# Fitting a minibinder to a C_GCAxxG_C_C family protein

Let's begin with the surface the binder covers. Our target is a C_GCAxxG_C_C family protein, and the patch is built from helices and their connecting loops. It mixes hydrophobic side chains, charged ones and exposed backbone.

Here is the target: MSRVDLAVARFKEGFSCSQAVLSTYGAQFGLDHETTLRLACAFGGGMGRMAMTCGAVTGAFMVIGLKHGRTRIHNEERRERTYELAREFTKRFISRNGSIICKDLLGCDISTPDGIRIAREEGIIATLCPKLVQDAAEIVEGIL

And here is the starting minibinder, 63 residues long: SDEDELEAKWRRLIEKVAKRLGANSPSAKRFRKRIEGAMKWQRKRLRRRRRRRRGGDDDDDDQ

Predicted complex (target, then binder):
Amino acid sequence: MSRVDLAVARFKEGFSCSQAVLSTYGAQFGLDHETTLRLACAFGGGMGRMAMTCGAVTGAFMVIGLKHGRTRIHNEERRERTYELAREFTKRFISRNGSIICKDLLGCDISTPDGIRIAREEGIIATLCPKLVQDAAEIVEGIL
Amino acid sequence: SDEDELEAKWRRLIEKVAKRLGANSPSAKRFRKRIEGAMKWQRKRLRRRRRRRRGGDDDDDDQ
Repeated sequence: MSRVDLAVARFKEGFSCSQAVLSTYGAQFGLDHETTLRLACAFGGGMGRMAMTCGAVTGAFMVIGLKHGRTRIHNEERRERTYELAREFTKRFISRNGSIICKDLLGCDISTPDGIRIAREEGIIATLCPKLVQDAAEIVEGIL
Repeated sequence: SDEDELEAKWRRLIEKVAKRLGANSPSAKRFRKRIEGAMKWQRKRLRRRRRRRRGGDDDDDDQ
């Protein structure tokens, strides 16, 4: 089973998009599984169910940071490289999906009681979000 | 068939969300494209899983 398939499976199991992406790709950088799940949890539902940046995107940003992020304030080259990769990820994700914002992607605002009810009852999340995780995983593998 | 029912459900979903967004708005057109792409992708996954359950060859281009 590919890492892309594993990330999709974790989302389908019930983890958020951000948890699915980070827990699958973060392990190779020394994070234990429980830590990846805890770290990514608040980014679910477009950051705390505010329906803002999609968790598949923020999860991928955390993976990019784990590989390329600076740990010393004078390392401007690593900072700029990390930003370049985040922008490249975003460009590719938007090219496939038209947005990185949860409410745009789902066509409804899950931060509201009606929006989350519609997204669940009409099968929007089950239809779209596994594919968003797939896209994020594929893109992150192509840029790491 | 199960695939026909899923497509009908997804077509109804597209129509409901497009009505909320404005049927010809750029947002509705992008949403339709996203749903249609996700439908195609999910159908491919169902066909792969059925081949694996029957014991057929793996068609994945894994390297």

The binder's first helix lies across the target's Gly107, Ile118, Glu122, Ile124 and Thr127. Its second runs from the target's Asn97 and Leu105, over Leu128, toward Pro130, Gln134 and Val8.

Every structure and outcome you'll meet comes from computational prediction of the interface, not from measurement. We make each mutant by substituting residues in the best binder so far, which I'll call the parent.

## 1. Arginine 30 to serine, arginine 34 to phenylalanine

We start on the second helix, changing arginine 30 to serine and arginine 34 to phenylalanine. Arg30 only grazes the target's Gly98, while Arg34 hydrogen-bonds to the target backbone at Asn97, Asp104 and Leu105. Predicted binding strength for this mutant seems far lower than for the parent.

No reliable placement emerges. Phenylalanine's side chain cannot make those hydrogen bonds, a plausible cause, though we can't separate the substitutions.

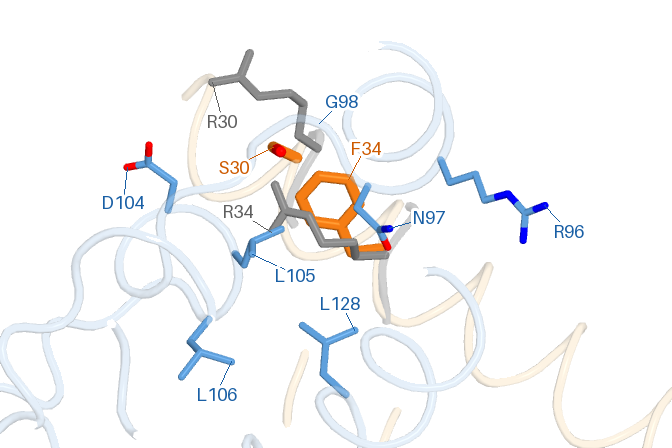
Arginine 30 to serine and arginine 34 to phenylalanine near the target's Asn97, Gly98, Asp104 and Leu105, with old side chains gray, new ones orange and target residues blue. The close-ups each come from a single predicted structure, whose polar contacts are dashed; the text goes by what most predictions agree on, which may be fewer bonds.

## 2. Isoleucine 35 to alanine, glutamine 42 to aspartate

Next we pair isoleucine 35 to alanine with glutamine 42 to aspartate. Ile35 rests on the target's Leu128, and Gln42 hydrogen-bonds to its backbone at Ala126 and Thr127. Owing to this pair, the complex is predicted to strengthen greatly, and the mutant becomes our parent.

Neither new residue keeps a steady contact, but the binder shifts. Its Trp10 reaches the target's Leu128, and its Leu13 reaches both Thr127 and Leu128. In exchange, Trp10 loses a hydrogen bond to Thr127, and the binder's Phe31 leaves the target's Leu106 and Gly107. Perhaps shorter side chains let the first helix settle better, though neither substitution can claim the credit alone.

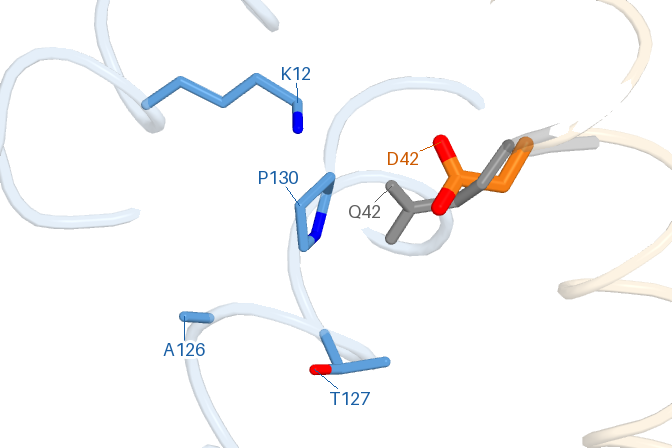
Glutamine 42 to aspartate near the target's Lys12, Ala126, Thr127 and Pro130.

## 3. Tryptophan 41 to leucine

Now take tryptophan 41 to leucine. Trp41 lies against the target's Val8, Pro130, Lys131 and Gln134, and hydrogen-bonds to that glutamine. With leucine here, modelled binding weakens sharply.

The binder's position becomes uncertain. Leucine is hydrophobic too, but it probably can't replace the broad indole ring and its hydrogen-bond donor.

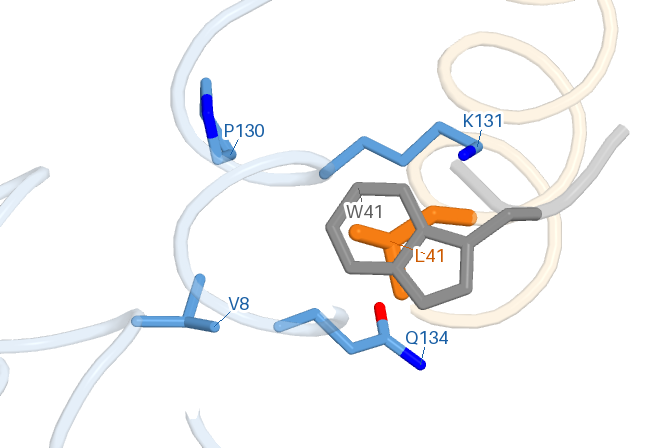
Tryptophan 41 to leucine beside the target's Val8, Pro130, Lys131 and Gln134.

## 4. Lysine 40 to arginine

Next door, we change lysine 40 to arginine. Lys40 has no lasting contact with the target. With arginine introduced, the binder's computed affinity holds about steady, and we keep the parent.

Arg40 doesn't engage the target either. Keeping the charge at a position outside the interface presumably disturbs little.

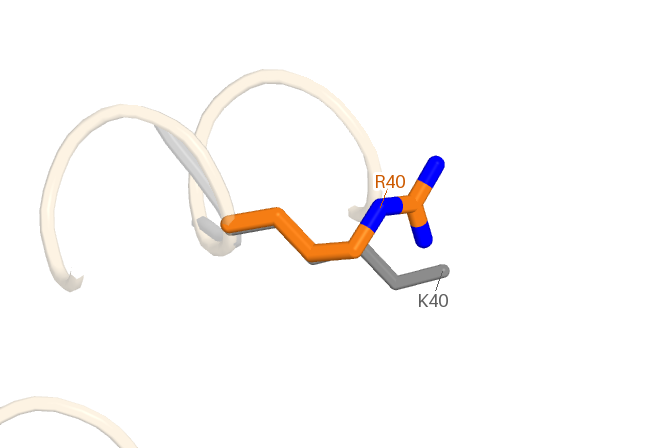
Lysine 40 to arginine, with no target residue near enough to draw.

## 5. Leucine 13 to lysine

On the first helix, the binder is altered by changing leucine 13 to lysine. Leu13 sits against the target's Ile124, Thr127 and Leu128. The binder's predicted grip is thereby loosened a great deal.

Lys13 finds no steady partner, and the binder adopts a different pose. The likely trouble is the cost of burying a charge against a largely hydrophobic patch.

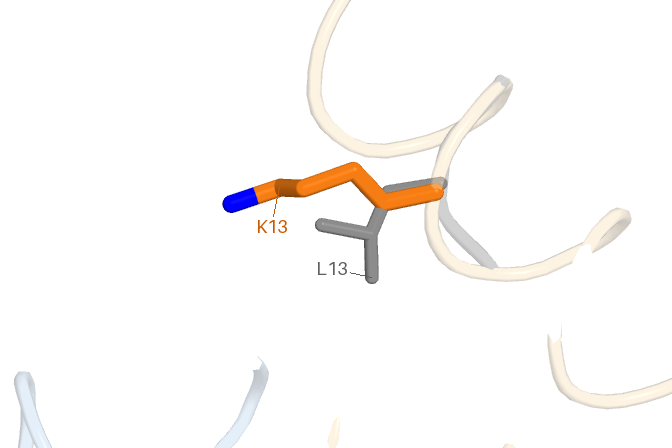
Leucine 13 to lysine, with the old binder laid onto the new pose and no target residue near enough to draw.

## 6. Arginine 34 to threonine

Here we change arginine 34 to threonine. In this parent, Arg34 lies along the target's Asn97 and Leu105 and hydrogen-bonds to the backbone of each. The mutant's computed binding strength seems much lower than the parent's.

Thr34 keeps only the bond to Asn97. Contacts appear elsewhere, including a salt bridge from the binder's Arg30 to the target's Asp104, but the binder's Leu13 leaves the target's Thr127 and Leu128. Threonine is probably too short to span the backbone groups that arginine reaches.

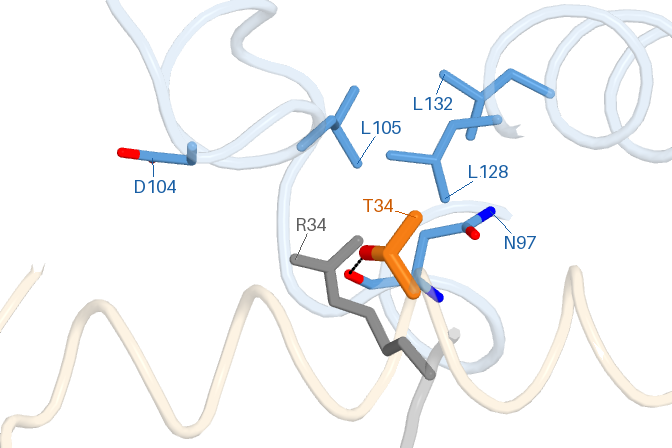
Arginine 34 to threonine near the target's Asn97, Asp104 and Leu105.

## 7. Lysine 9 to serine

Consider lysine 9 to serine, on the first helix, where Lys9 just brushes the target's Thr127. Owing to this substitution, the modelled complex weakens greatly.

Ser9 has no steady contact, and the binder's Leu13 slips off the target's Leu128. Serine may make the helix less stable, but the contacts alone don't explain so large an effect.

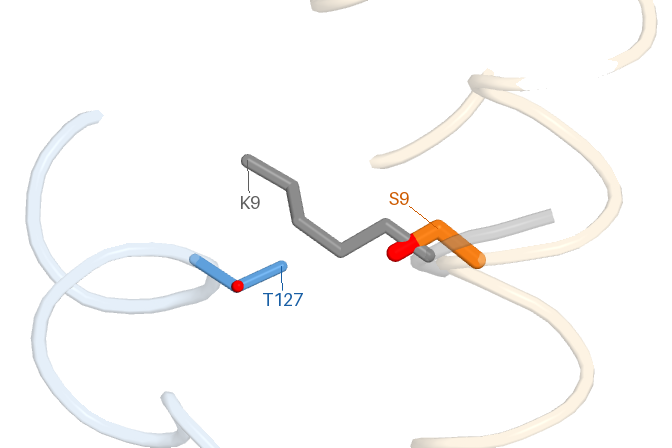
Lysine 9 to serine near the target's Thr127.

## 8. Leucine 13 to phenylalanine, valine 17 to alanine

This mutant combines leucine 13 to phenylalanine with valine 17 to alanine. Leu13 covers the target's Ile124, Thr127 and Leu128, and Val17, a turn along, meets the target's Gly107 and Ile124. With both substitutions, predicted binding weakens.

Phe13 keeps leucine's partners, Ala17 only skims the target's Glu122, and the binder's Leu21 gains the target's Gly107. The ring may fit less well, or valine may be missed; this mutant alone can't tell us.

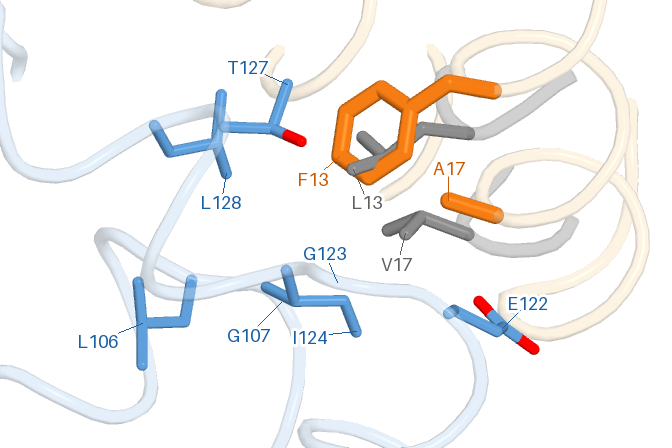
Leucine 13 to phenylalanine and valine 17 to alanine near the target's Gly107, Glu122, Ile124, Thr127 and Leu128.

## 9. Leucine 13 to phenylalanine, tryptophan 41 to leucine

Now we change both helices, with leucine 13 to phenylalanine and tryptophan 41 to leucine. Leu13 occupies the patch around the target's Ile124, and Trp41 the one around its Pro130. With these introduced, expected affinity falls steeply.

There is no trustworthy pose to inspect. Leu41 did similar damage alone, so we learn little about Phe13.

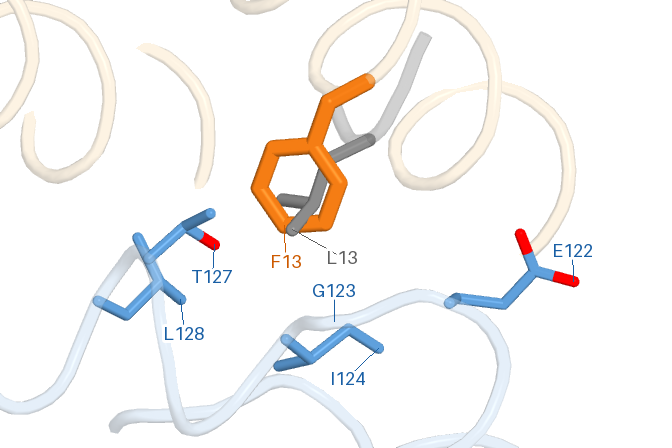
Leucine 13 to phenylalanine near the target's Ile124, Thr127 and Leu128.

## 10. Tryptophan 41 to arginine

We alter the binder by changing tryptophan 41 to arginine, replacing the ring that meets the target's Val8, Pro130, Lys131 and Gln134. Its modelled grip is thereby loosened severely.

The binder can't be placed with confidence. Arginine is long and donates hydrogen bonds, but it brings positive charge toward the target's Lys131. Taken with leucine, it suggests that the aromatic face matters.

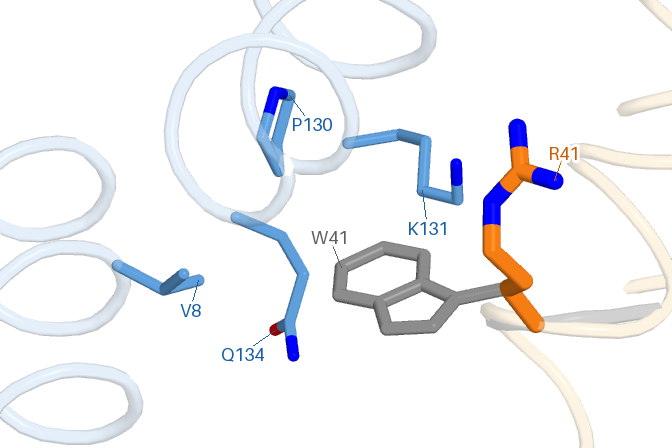
Tryptophan 41 to arginine, laid onto the parent's pose, beside the target's Val8, Pro130, Lys131 and Gln134.

## 11. Valine 17 to tyrosine

Back on the first helix, we try valine 17 to tyrosine. Val17 touches the target's Ile124 and its loop residue Gly107. Predicted binding strength for the tyrosine mutant seems far below the parent's.

We get no dependable bound arrangement. My reading is that so large a ring lacks room beside the loop.

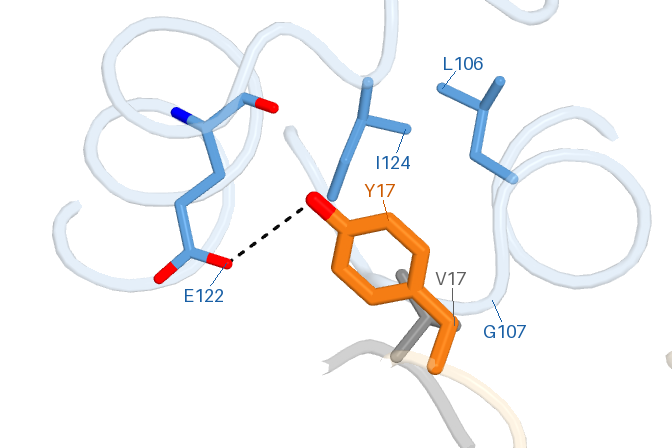
Valine 17 to tyrosine near the target's Leu106, Gly107, Glu122 and Ile124.

## 12. Glutamate 7 to arginine, lysine 44 to arginine

Next come glutamate 7 to arginine on the first helix and lysine 44 to arginine on the second. Neither original residue steadily touches the target. Owing to these substitutions, the computed complex weakens drastically.

No convincing pose is found, and the contacts offer no explanation. Reversing a charge might upset the binder's own helices, already rich in positive residues, but neither substitution is tested alone.

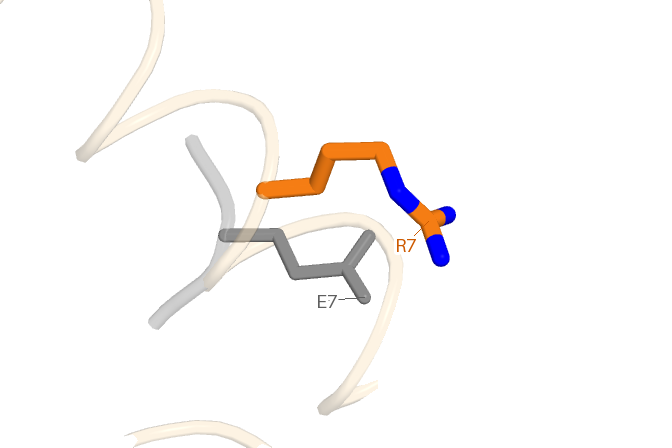
Glutamate 7 to arginine, with no target residue close enough to show.

## 13. Valine 17 to alanine

Now we make valine 17 to alanine by itself, trimming the side chain that meets the target's Gly107 and Ile124. With this substitution, predicted binding improves, and we carry it forward in a new parent.

Ala17 has no steady contact, and the binder's Leu13 loses the target's Leu128. But the binder's Arg20 now hydrogen-bonds to the backbone of the target's Gly107, its Leu21 touches that glycine, and its Phe31 regains the target's Leu106. A small residue probably lets its neighbors approach the loop, which fits the tyrosine result. It also points to Phe13 as the liability in mutant 8.

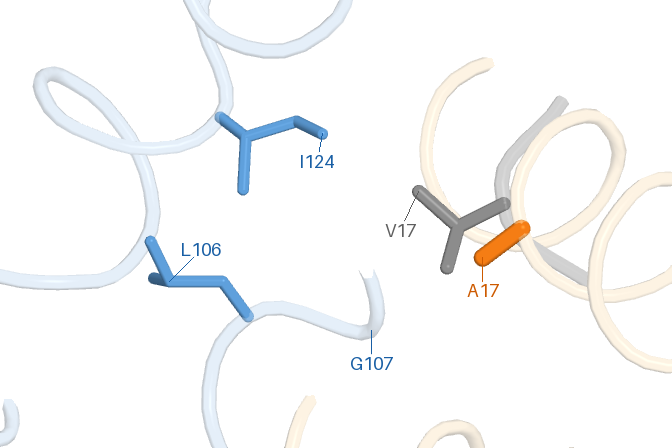
Valine 17 to alanine near the target's Leu106, Gly107 and Ile124.

## 14. Leucine 13 to phenylalanine, lysine 44 to arginine

On this parent we combine leucine 13 to phenylalanine with lysine 44 to arginine. Leu13 touches the target's Ile124 and Thr127, while Lys44 has no regular partner. With the pair introduced, computed affinity drops a long way.

Phe13 keeps those contacts and adds the target's Leu128. However, the binder's Phe31 leaves the target's Gly107, and its Arg45 loses a salt bridge to the target's Asp5, although its Arg49 escapes the like charge of the target's Lys12. The ring may nudge the binder out of position, but Arg44 could contribute.

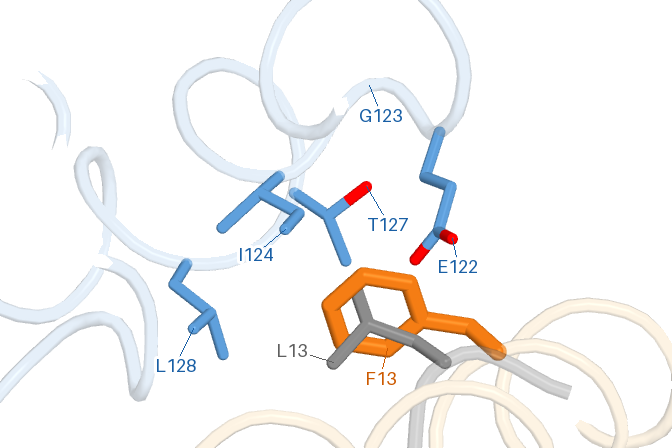
Leucine 13 to phenylalanine beside the target's Glu122, Ile124, Thr127 and Leu128.

## 15. Tryptophan 41 to leucine, alongside Ala17

We again alter the binder by changing tryptophan 41 to leucine, now with Ala17 present. Trp41 still meets the target's Val8, Pro130, Lys131 and Gln134. The predicted grip is thereby greatly loosened.

Once more the placement is unresolved. Apparently the contacts gained at the loop can't compensate for the missing indole.

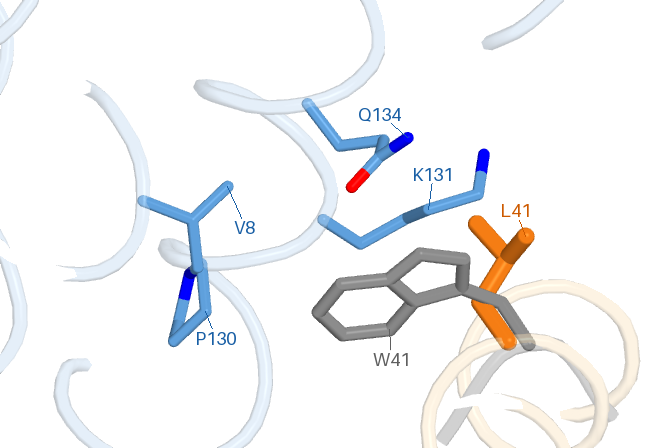
Tryptophan 41 to leucine, overlaid on the parent's pose, near the target's Val8, Pro130, Lys131 and Gln134.

## 16. Leucine 21 to serine

Take leucine 21 to serine, on the first helix, where Leu21 leans on the target's Gly107. Modelled binding strength for this mutant seems much lower than for the parent.

Ser21 makes no steady contact. The binder's Arg20 loses its hydrogen bond to Gly107, and its Phe31 leaves the target's Gly107 and Leu128, though its Leu13 picks up the target's Glu122. Leucine's hydrophobic bulk probably supports the whole cluster around the loop.

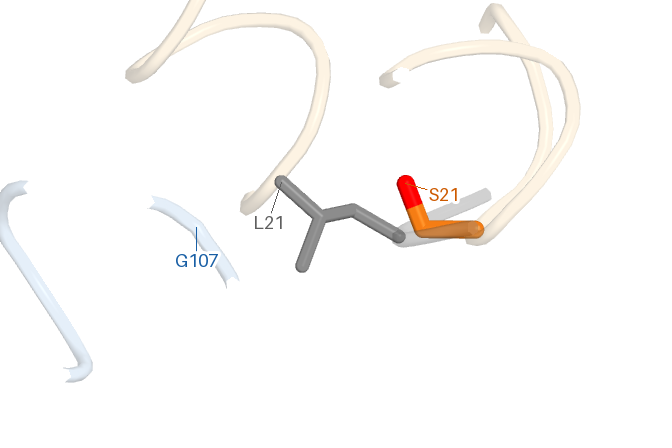
Leucine 21 to serine near the target's Gly107.

## What this target wants

Our best design is mutant 13, predicted to bind far better than the start. It carries valine 17 to alanine, isoleucine 35 to alanine and glutamine 42 to aspartate.

Here is its sequence: SDEDELEAKWRRLIEKAAKRLGANSPSAKRFRKRAEGAMKWDRKRLRRRRRRRRGGDDDDDDQ

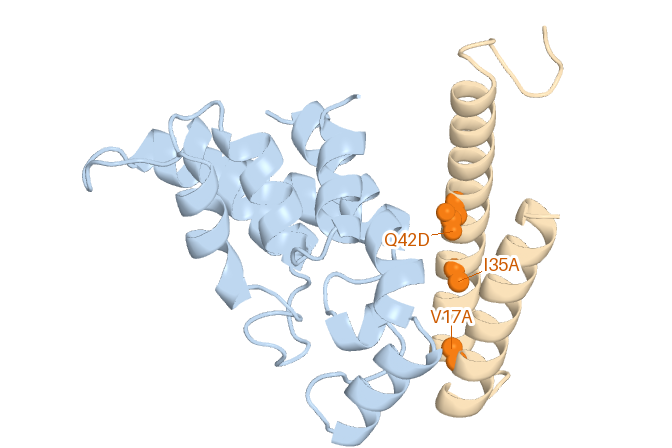
The whole final complex, with the target pale blue, the binder pale orange and the side chains that differ from the start as orange spheres.

Notice that none of the retained substitutions steadily touches the target; they seem to help other residues fit. On the binder's second helix, the predictions favor tryptophan at 41, offering an aromatic face and a hydrogen bond, and arginine at 34, reaching the target's backbone. Alanine at 35 and aspartate at 42 are favored as a pair.

On the first helix, they favor leucine at 13 against the target's Ile124 and Thr127, and a small alanine at 17, with the binder's Arg20 and Leu21 meeting the target's Gly107. The binder's Trp10 and Phe31 add hydrophobic contact, though neither is varied here.

The predictions argue against charge or an aromatic ring at binder position 13, bulk at 17, short polar residues at 9, 21 or 34, and giving up the tryptophan at 41.